Tuning a nanobody against a bacterial translation initiation inhibitor

An isoleucine sits on a surface loop of a bacterial translation initiation inhibitor, offering a greasy side chain to anything that can cover it. The loops around it mix other hydrophobic residues with glutamines and charged groups. This protein is our target, and the binder is a 124-residue nanobody.

Target sequence: MKQIIATQQAPAAIGPYSQGTAYGEMVYTSGQLPLVPETMQFVEGGIKEQARQSLENLKAVLEASGAGLDTVLKTTCFLSDMENFVAFNEVYTEVFGTENAPARSCVEAARLPKDALVEVEAIAYKK

Starting nanobody: QVQLQESGGGLVQAGESLRLSCAASGGSFSQIKEGWFRQAPGKEREFVASIRYADGSTYAMDFVKGRFTISRDNSKNTLYLQMNSLKPEDTAVYYCAAIYIFDADAEWDVELYWGQGTQVTVSS

All the structures and outcomes here are predicted by computer, and none has been checked in the lab. Numbering runs sequentially along each chain and follows no antibody scheme.

In the starting model, the nanobody's third binding loop, CDR3, lies against target Ile14, Lys114 and the stretch from Thr39 to Gln41. CDR2 meets target Gln8 and Gln9, while Lys33 in CDR1 hydrogen-bonds to the backbone of target Pro37. Framework residues Phe37 and Phe47 rest on target Glu38. A script makes each design by mutating the current lead, the best nanobody so far, which at first is the starting sequence.

What happens with Glu111→Arg and Leu112→Gln? Both lie in CDR3, where Glu111 grazes target Gln41 and Leu112 rests against target Thr39 and Gln41.

Prediction: Predicted affinity is much lower, and the nanobody has no reliable placement on the target. Either the reversed charge or the loss of leucine's nonpolar surface could be responsible.

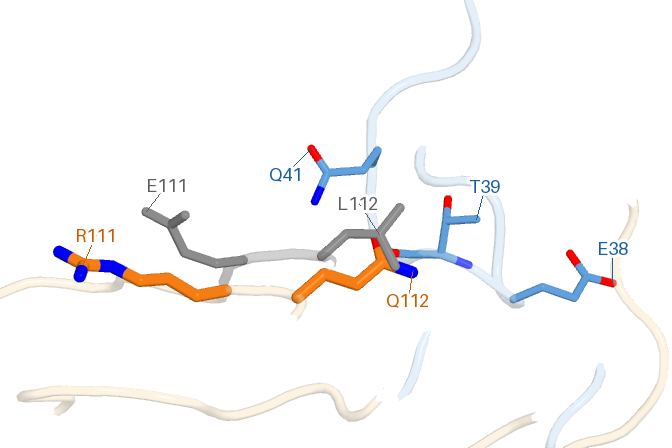
Glu111→Arg and Leu112→Gln beside target Glu38, Thr39 and Gln41, with old side chains in gray, new ones in orange and target residues in blue. Here and below, any dashes link polar atoms that lie close in one sampled model; a bond that most other predictions lack is treated as absent in the text.

How does Leu112→Gln fare alongside Ser57→Ala and Glu107→Leu? Ser57 in CDR2 hydrogen-bonds to target Gln8 through both backbone and side chain, and Glu107 in CDR3 brushes target Ile14.

Prediction: This design is expected to be a far weaker binder, with no trustworthy bound structure. Glutamine at 112 is the common suspect, although alanine also lacks the hydroxyl that serine offers target Gln8.

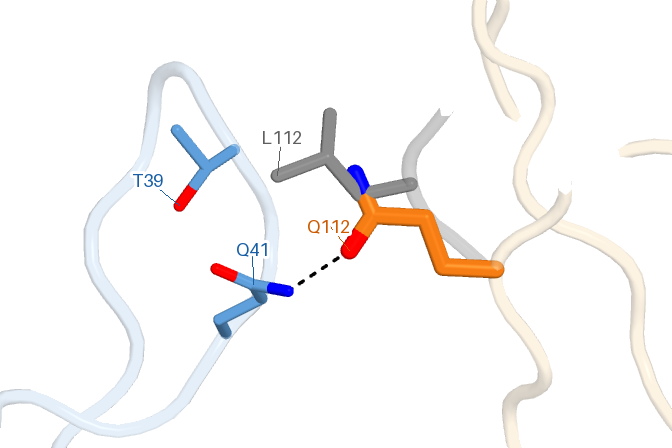
Leu112→Gln next to target Thr39 and Gln41.

What if CDR3 takes smaller residues, with Val110→Ser and Leu112→Gly? Val110 sits against target Ile14, and Leu112 covers target Thr39 and Gln41.

Prediction: The pair is predicted to be very harmful, leaving the binding position uncertain. Both mutations strip away hydrophobic surface, and glycine may also loosen the loop.

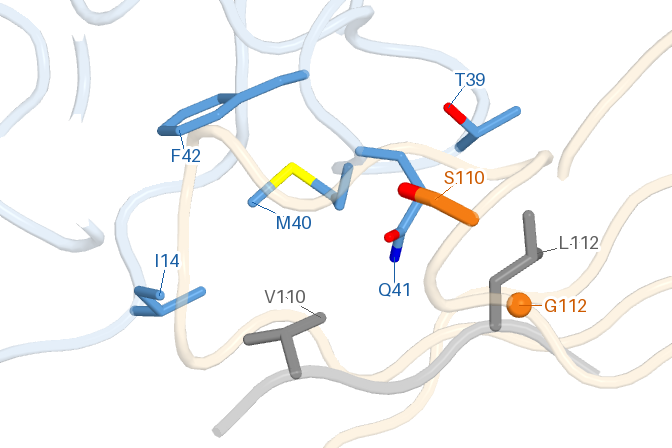
Val110→Ser and Leu112→Gly laid onto the earlier design's pose, near target Ile14, Thr39 and Gln41.

Do lighter contacts matter, as in Ile32→Thr with Glu107→Lys? Ile32 in CDR1 only skims target Ala12 and Ile14, and Glu107 just reaches that same isoleucine.

Prediction: Predicted affinity is lower, though the drop is less severe than before. No dependable structure emerges, but a lysine at 107 could be unwelcome near the target's positive Arg111 and Lys114.

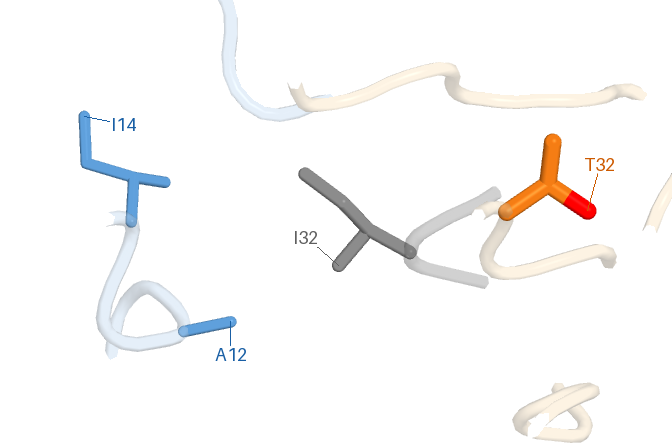
Ile32→Thr with target Ala12 and Ile14.

What comes of Arg52→Leu and Leu112→His? Arg52 in CDR2 makes glancing contact with target Gln8, while Leu112 leans on target Thr39 and Gln41.

Prediction: The modelled interface deteriorates sharply, and no convincing arrangement remains. Histidine's polar ring may be a poor substitute for leucine, though its effect cannot be separated from the change at 52.

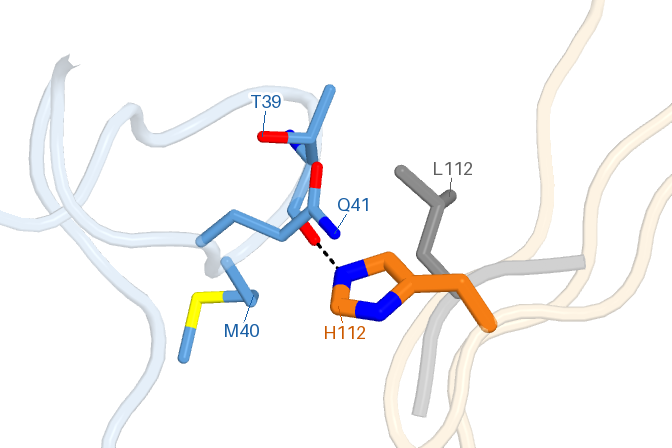
Leu112→His beside target Thr39, Met40 and Gln41.

And if Arg52→Leu is paired with Trp108→Tyr? Trp108 in CDR3 lies against target Ile14 and Lys114, and its backbone hydrogen-bonds to that lysine.

Prediction: Predicted affinity is higher, and this design becomes the current lead. Leu52 settles against target Gln8. Tyr108 keeps contact with target Ile14 and Lys114 and adds Leu33 and Pro113, although the backbone hydrogen bond is not seen in this model. The smaller ring may fit this hydrophobic patch better, but either mutation could supply the gain. Since Leu52 is acceptable here, His112 looks like the main problem in the previous design.

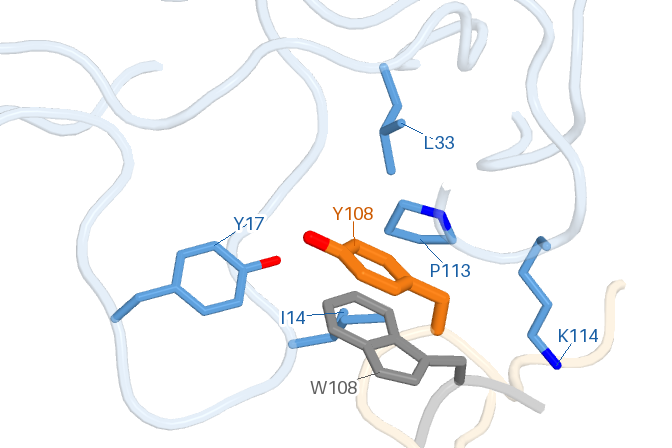
Trp108→Tyr among target Ile14, Tyr17, Leu33, Pro113 and Lys114.

How does the new lead respond to Tyr59→Arg and Leu112→Phe? Tyr59 in CDR2 lies across target Gln8 and Gln9 and hydrogen-bonds to the latter. Leu112 still meets target Thr39 and Gln41.

Prediction: A much weaker binder is expected, and its position cannot be assigned with confidence. Phenylalanine is hydrophobic but may be too bulky, while arginine gives up the flat ring that covers the target's glutamines.

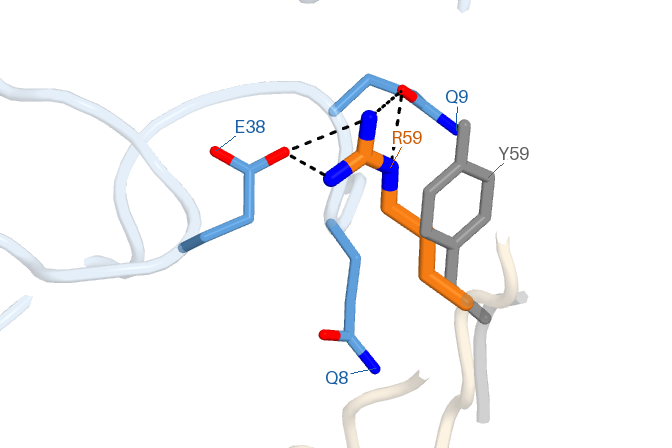
Tyr59→Arg near target Gln8, Gln9 and Glu38.

What do Gln31→Leu and Glu107→Asp do? Gln31 in CDR1 has no consistent contact with the target, and Glu107 lightly touches target Ile14.

Prediction: The modelled interface improves, and both mutations join the current lead. Leu31 makes no lasting contact either, while Asp107 now grazes target Arg111, Pro113 and Lys114. The shorter acid may hold its negative charge closer to those positive side chains, but such faint contacts do not settle which mutation helps.

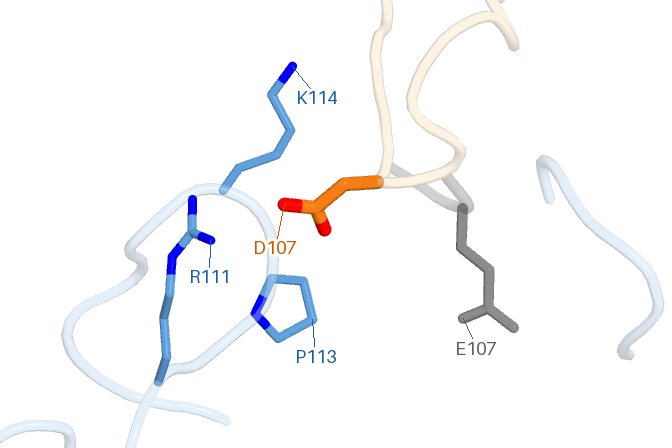
Glu107→Asp with target Arg111, Pro113 and Lys114, the old binder laid onto the new pose.

What about a more hydrophobic CDR2, through Ser57→Ile and Thr58→Leu? Ser57 hydrogen-bonds to target Gln8, which Thr58 only brushes.

Prediction: Modelled affinity is far lower, with no credible bound arrangement. Isoleucine cannot replace serine's hydroxyl, and the extra bulk may keep the binder's backbone away from target Gln8. The earlier design with Ala57 also lacks that hydroxyl.

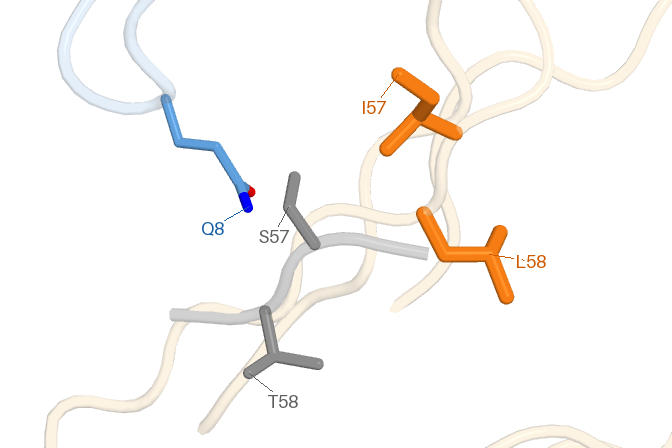
Ser57→Ile and Thr58→Leu laid onto the earlier design's pose, beside target Gln8.

What is the effect of Ile99→Val and Phe102→Leu in CDR3? Ile99 presses on target Thr39 and Met40, whereas Phe102 has no regular partner on the target.

Prediction: The pair is predicted to be harmless but brings no clear gain, so the current lead stays. Val99 keeps target Met40 and loses Thr39, and Leu102 remains without a steady contact. Position 99 seems to tolerate a slightly smaller aliphatic residue.

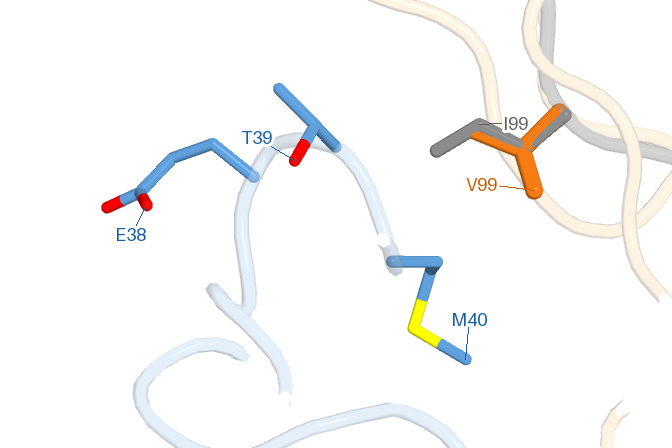
Ile99→Val next to target Glu38, Thr39 and Met40.

How do Asp107→Asn and Leu112→Asn play out? Asp107 sits at the edge of target Arg111, Pro113 and Lys114, and Leu112 spans target Thr39 and Gln41.

Prediction: The modelled interface deteriorates badly. Asn107 has no stable contact. Asn112 touches target Thr39 and hydrogen-bonds to its backbone, but no longer covers Gln41. The new bond apparently cannot make up for losing the charge at 107, the nonpolar packing at 112, or both.

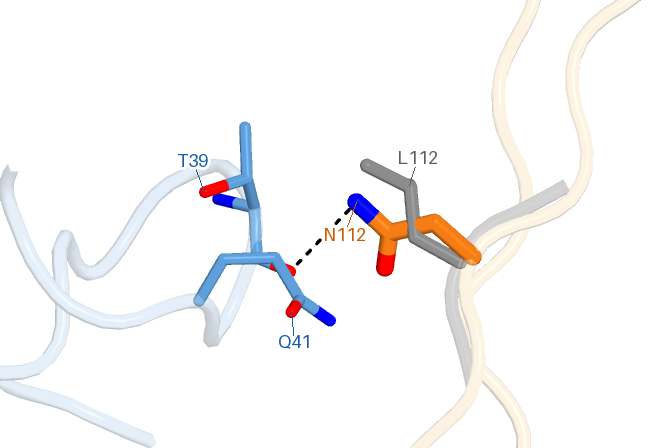
Leu112→Asn beside target Thr39 and Gln41.

What follows from Ser30→Ile and Leu112→Ile? Ser30 in CDR1 makes no persistent contact, and the leucine against target Thr39 and Gln41 is exchanged for its isomer.

Prediction: Predicted affinity is about the same, and neither mutation is kept. Ile30 finds no steady partner, Ile112 preserves leucine's contacts, and the backbone of binder Val110 gains a hydrogen bond to target Gln41. Set beside the other replacements at 112, this suggests a preference for an aliphatic side chain of leucine's size.

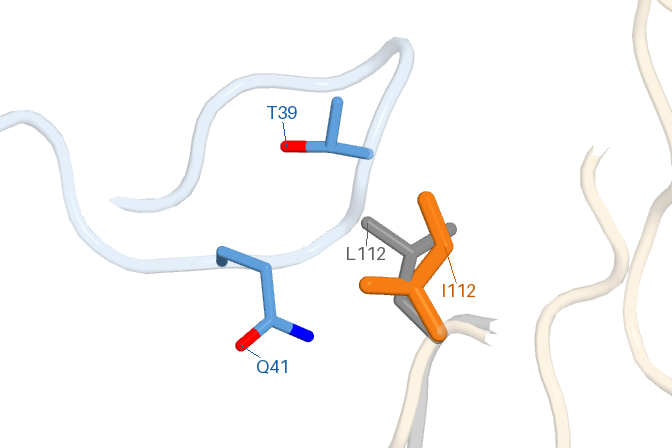
Leu112→Ile with target Thr39 and Gln41.

What happens when CDR3 takes Ile99→His, Tyr108→Phe and Val110→Tyr together? Ile99 contacts target Thr39 and Met40, and Val110 contacts target Ile14. Tyr108 nestles among target Ile14, Leu33, Pro113 and Lys114, with its backbone hydrogen-bonded to the lysine in the current lead.

Prediction: The combination is predicted to be very harmful, and the complex is too uncertain to read. Rings at 99 and 110 may crowd places that suit aliphatic side chains. Whether the hydroxyl of Tyr108 matters remains open.

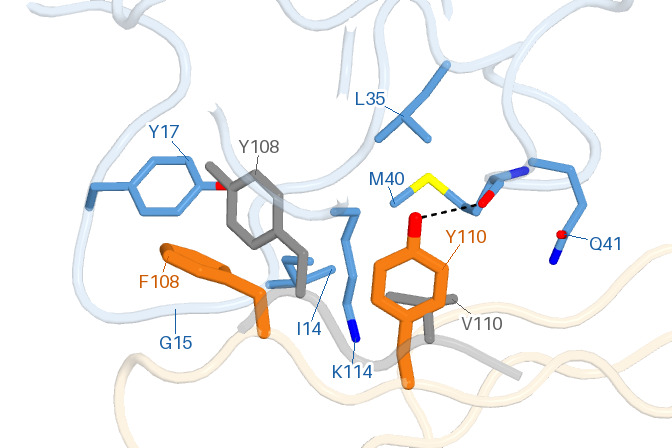
Tyr108→Phe and Val110→Tyr amid target residues including Ile14, Tyr17, Met40 and Lys114.

How do Ser50→Leu and Tyr59→Leu affect CDR2? Ser50 hydrogen-bonds to target Gln8, and Tyr59 lies over target Gln8 and Gln9.

Prediction: This is expected to be a much weaker binder. Leu50 rests on target Glu38 and loses the bond to Gln8, while Leu59 hardly reaches either glutamine. Both changes probably loosen the hold on this polar loop.

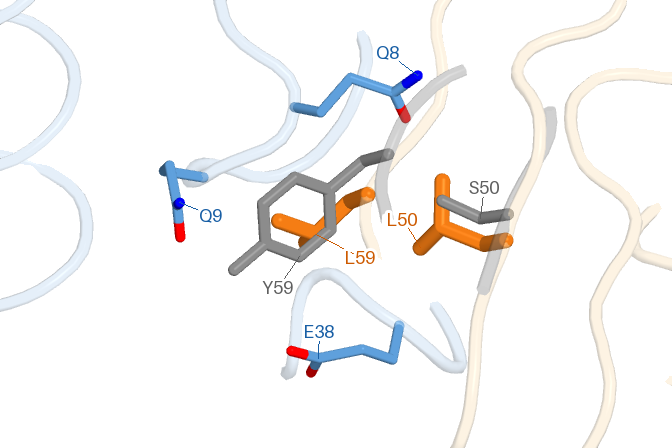
Ser50→Leu and Tyr59→Leu near target Gln8, Gln9 and Glu38.

What if Ser50→Leu comes with Asp109→Ile instead? Besides the serine's bond to target Gln8, this involves a salt bridge between Asp109 in CDR3 and target Lys114.

Prediction: Computed affinity is far lower, and no reliable pose is found. Each mutation swaps a polar partner for a hydrocarbon that cannot do the same job, so either could explain the loss.

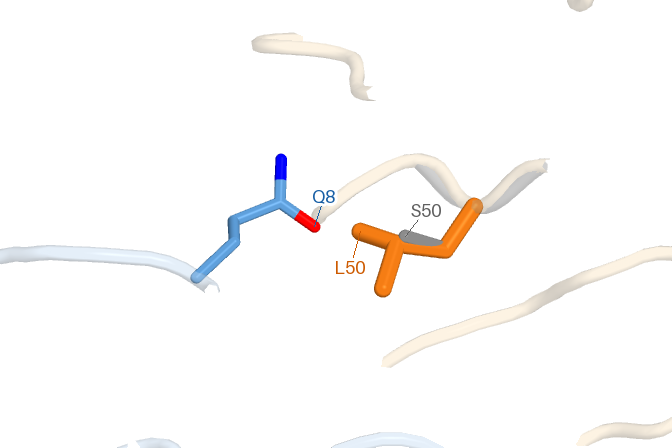
Ser50→Leu laid onto the earlier design's pose, next to target Gln8.

Where do Leu52→Lys and Asp107→Met take the design? In the current lead, Leu52 only skims target Gln8 and Ala12, and Asp107 lightly meets target Arg111, Pro113 and Lys114.

Prediction: The modelled interface deteriorates greatly. Lys52 lies against target Gln8, but the backbone of binder Ser57 loses its hydrogen bond to that residue, and Met107 makes no sustained contact. Lysine may disturb the local geometry, while methionine removes a charge that seems to suit the target's basic patch.

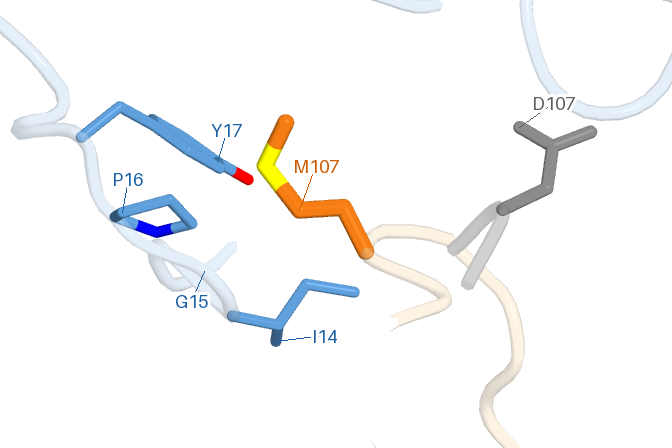
Asp107→Met with target Ile14, Gly15, Pro16 and Tyr17, the old binder laid onto the new pose.

What do Ile99→Val, Ile101→Leu and Val110→Leu do to CDR3? Ile99 sits on target Thr39 and Met40, while Ile101 and Val110 both touch target Ile14.

Prediction: A stronger binder is expected, and it becomes the current lead. Val99 and Leu101 retain their predecessors' contacts, and Leu110 reaches target Met40 as well as Ile14. Binder Asp107 also closes against target Lys114 and hydrogen-bonds to its backbone. The longer side chain at 110 plausibly fills spare room, though the three mutations may act together.

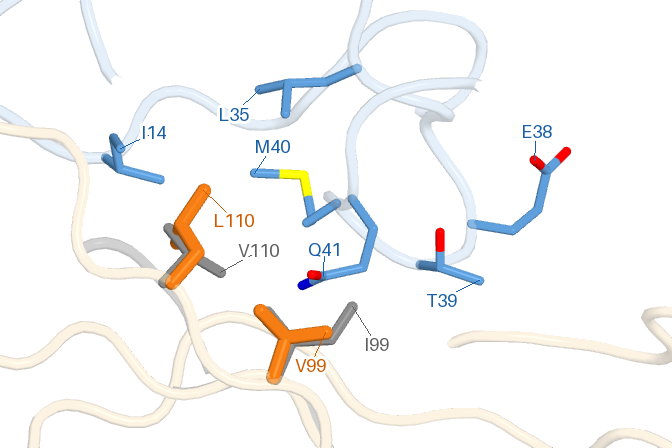
Ile99→Val and Val110→Leu among target residues including Ile14, Leu35, Thr39 and Met40.

That design is the best overall. It carries Gln31→Leu, Arg52→Leu, Ile99→Val, Ile101→Leu, Glu107→Asp, Trp108→Tyr and Val110→Leu. Its predicted affinity is much higher than that of the starting nanobody, and its interface is modelled with moderate confidence.

Final nanobody: QVQLQESGGGLVQAGESLRLSCAASGGSFSLIKEGWFRQAPGKEREFVASILYADGSTYAMDFVKGRFTISRDNSKNTLYLQMNSLKPEDTAVYYCAAVYLFDADADYDLELYWGQGTQVTVSS

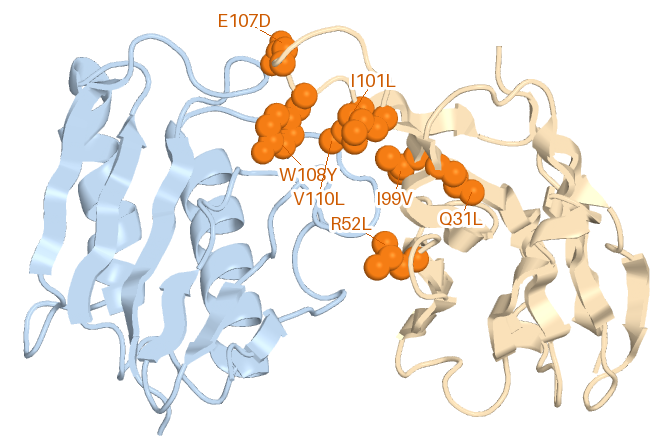
The whole final complex, with the target in pale blue, the binder in pale orange and side chains that differ from the start as orange spheres.

So what does this target want from a binder? Every design changes several residues, so preferences at single positions are inferences. The predictions favor aliphatic CDR3 side chains over target Ile14 and Thr39 to Gln41: valine or isoleucine at 99, leucine at 101 and 110, and leucine or isoleucine at 112. Tyrosine at 108 suits the patch formed by target Ile14, Leu33, Pro113 and Lys114. Acids are favored on either side of it, with Asp107 forming a salt bridge to target Arg111 in the final model and Asp109 pairing with target Lys114 in an earlier lead.

Around target Gln8 and Gln9, the predictions favor small hydrogen-bonding serines at binder positions 50 and 57, leucine at 52 and tyrosine at 59. Binder Lys33, Phe37 and Phe47 hold the target's Pro37 to Thr39 stretch, though no design varies them. The changes to avoid, as modelled, are hydrophobic replacements for those serines, loss of the acids at 107 and 109, rings at 99 and 110, and a polar residue, an aromatic ring or glycine at 112.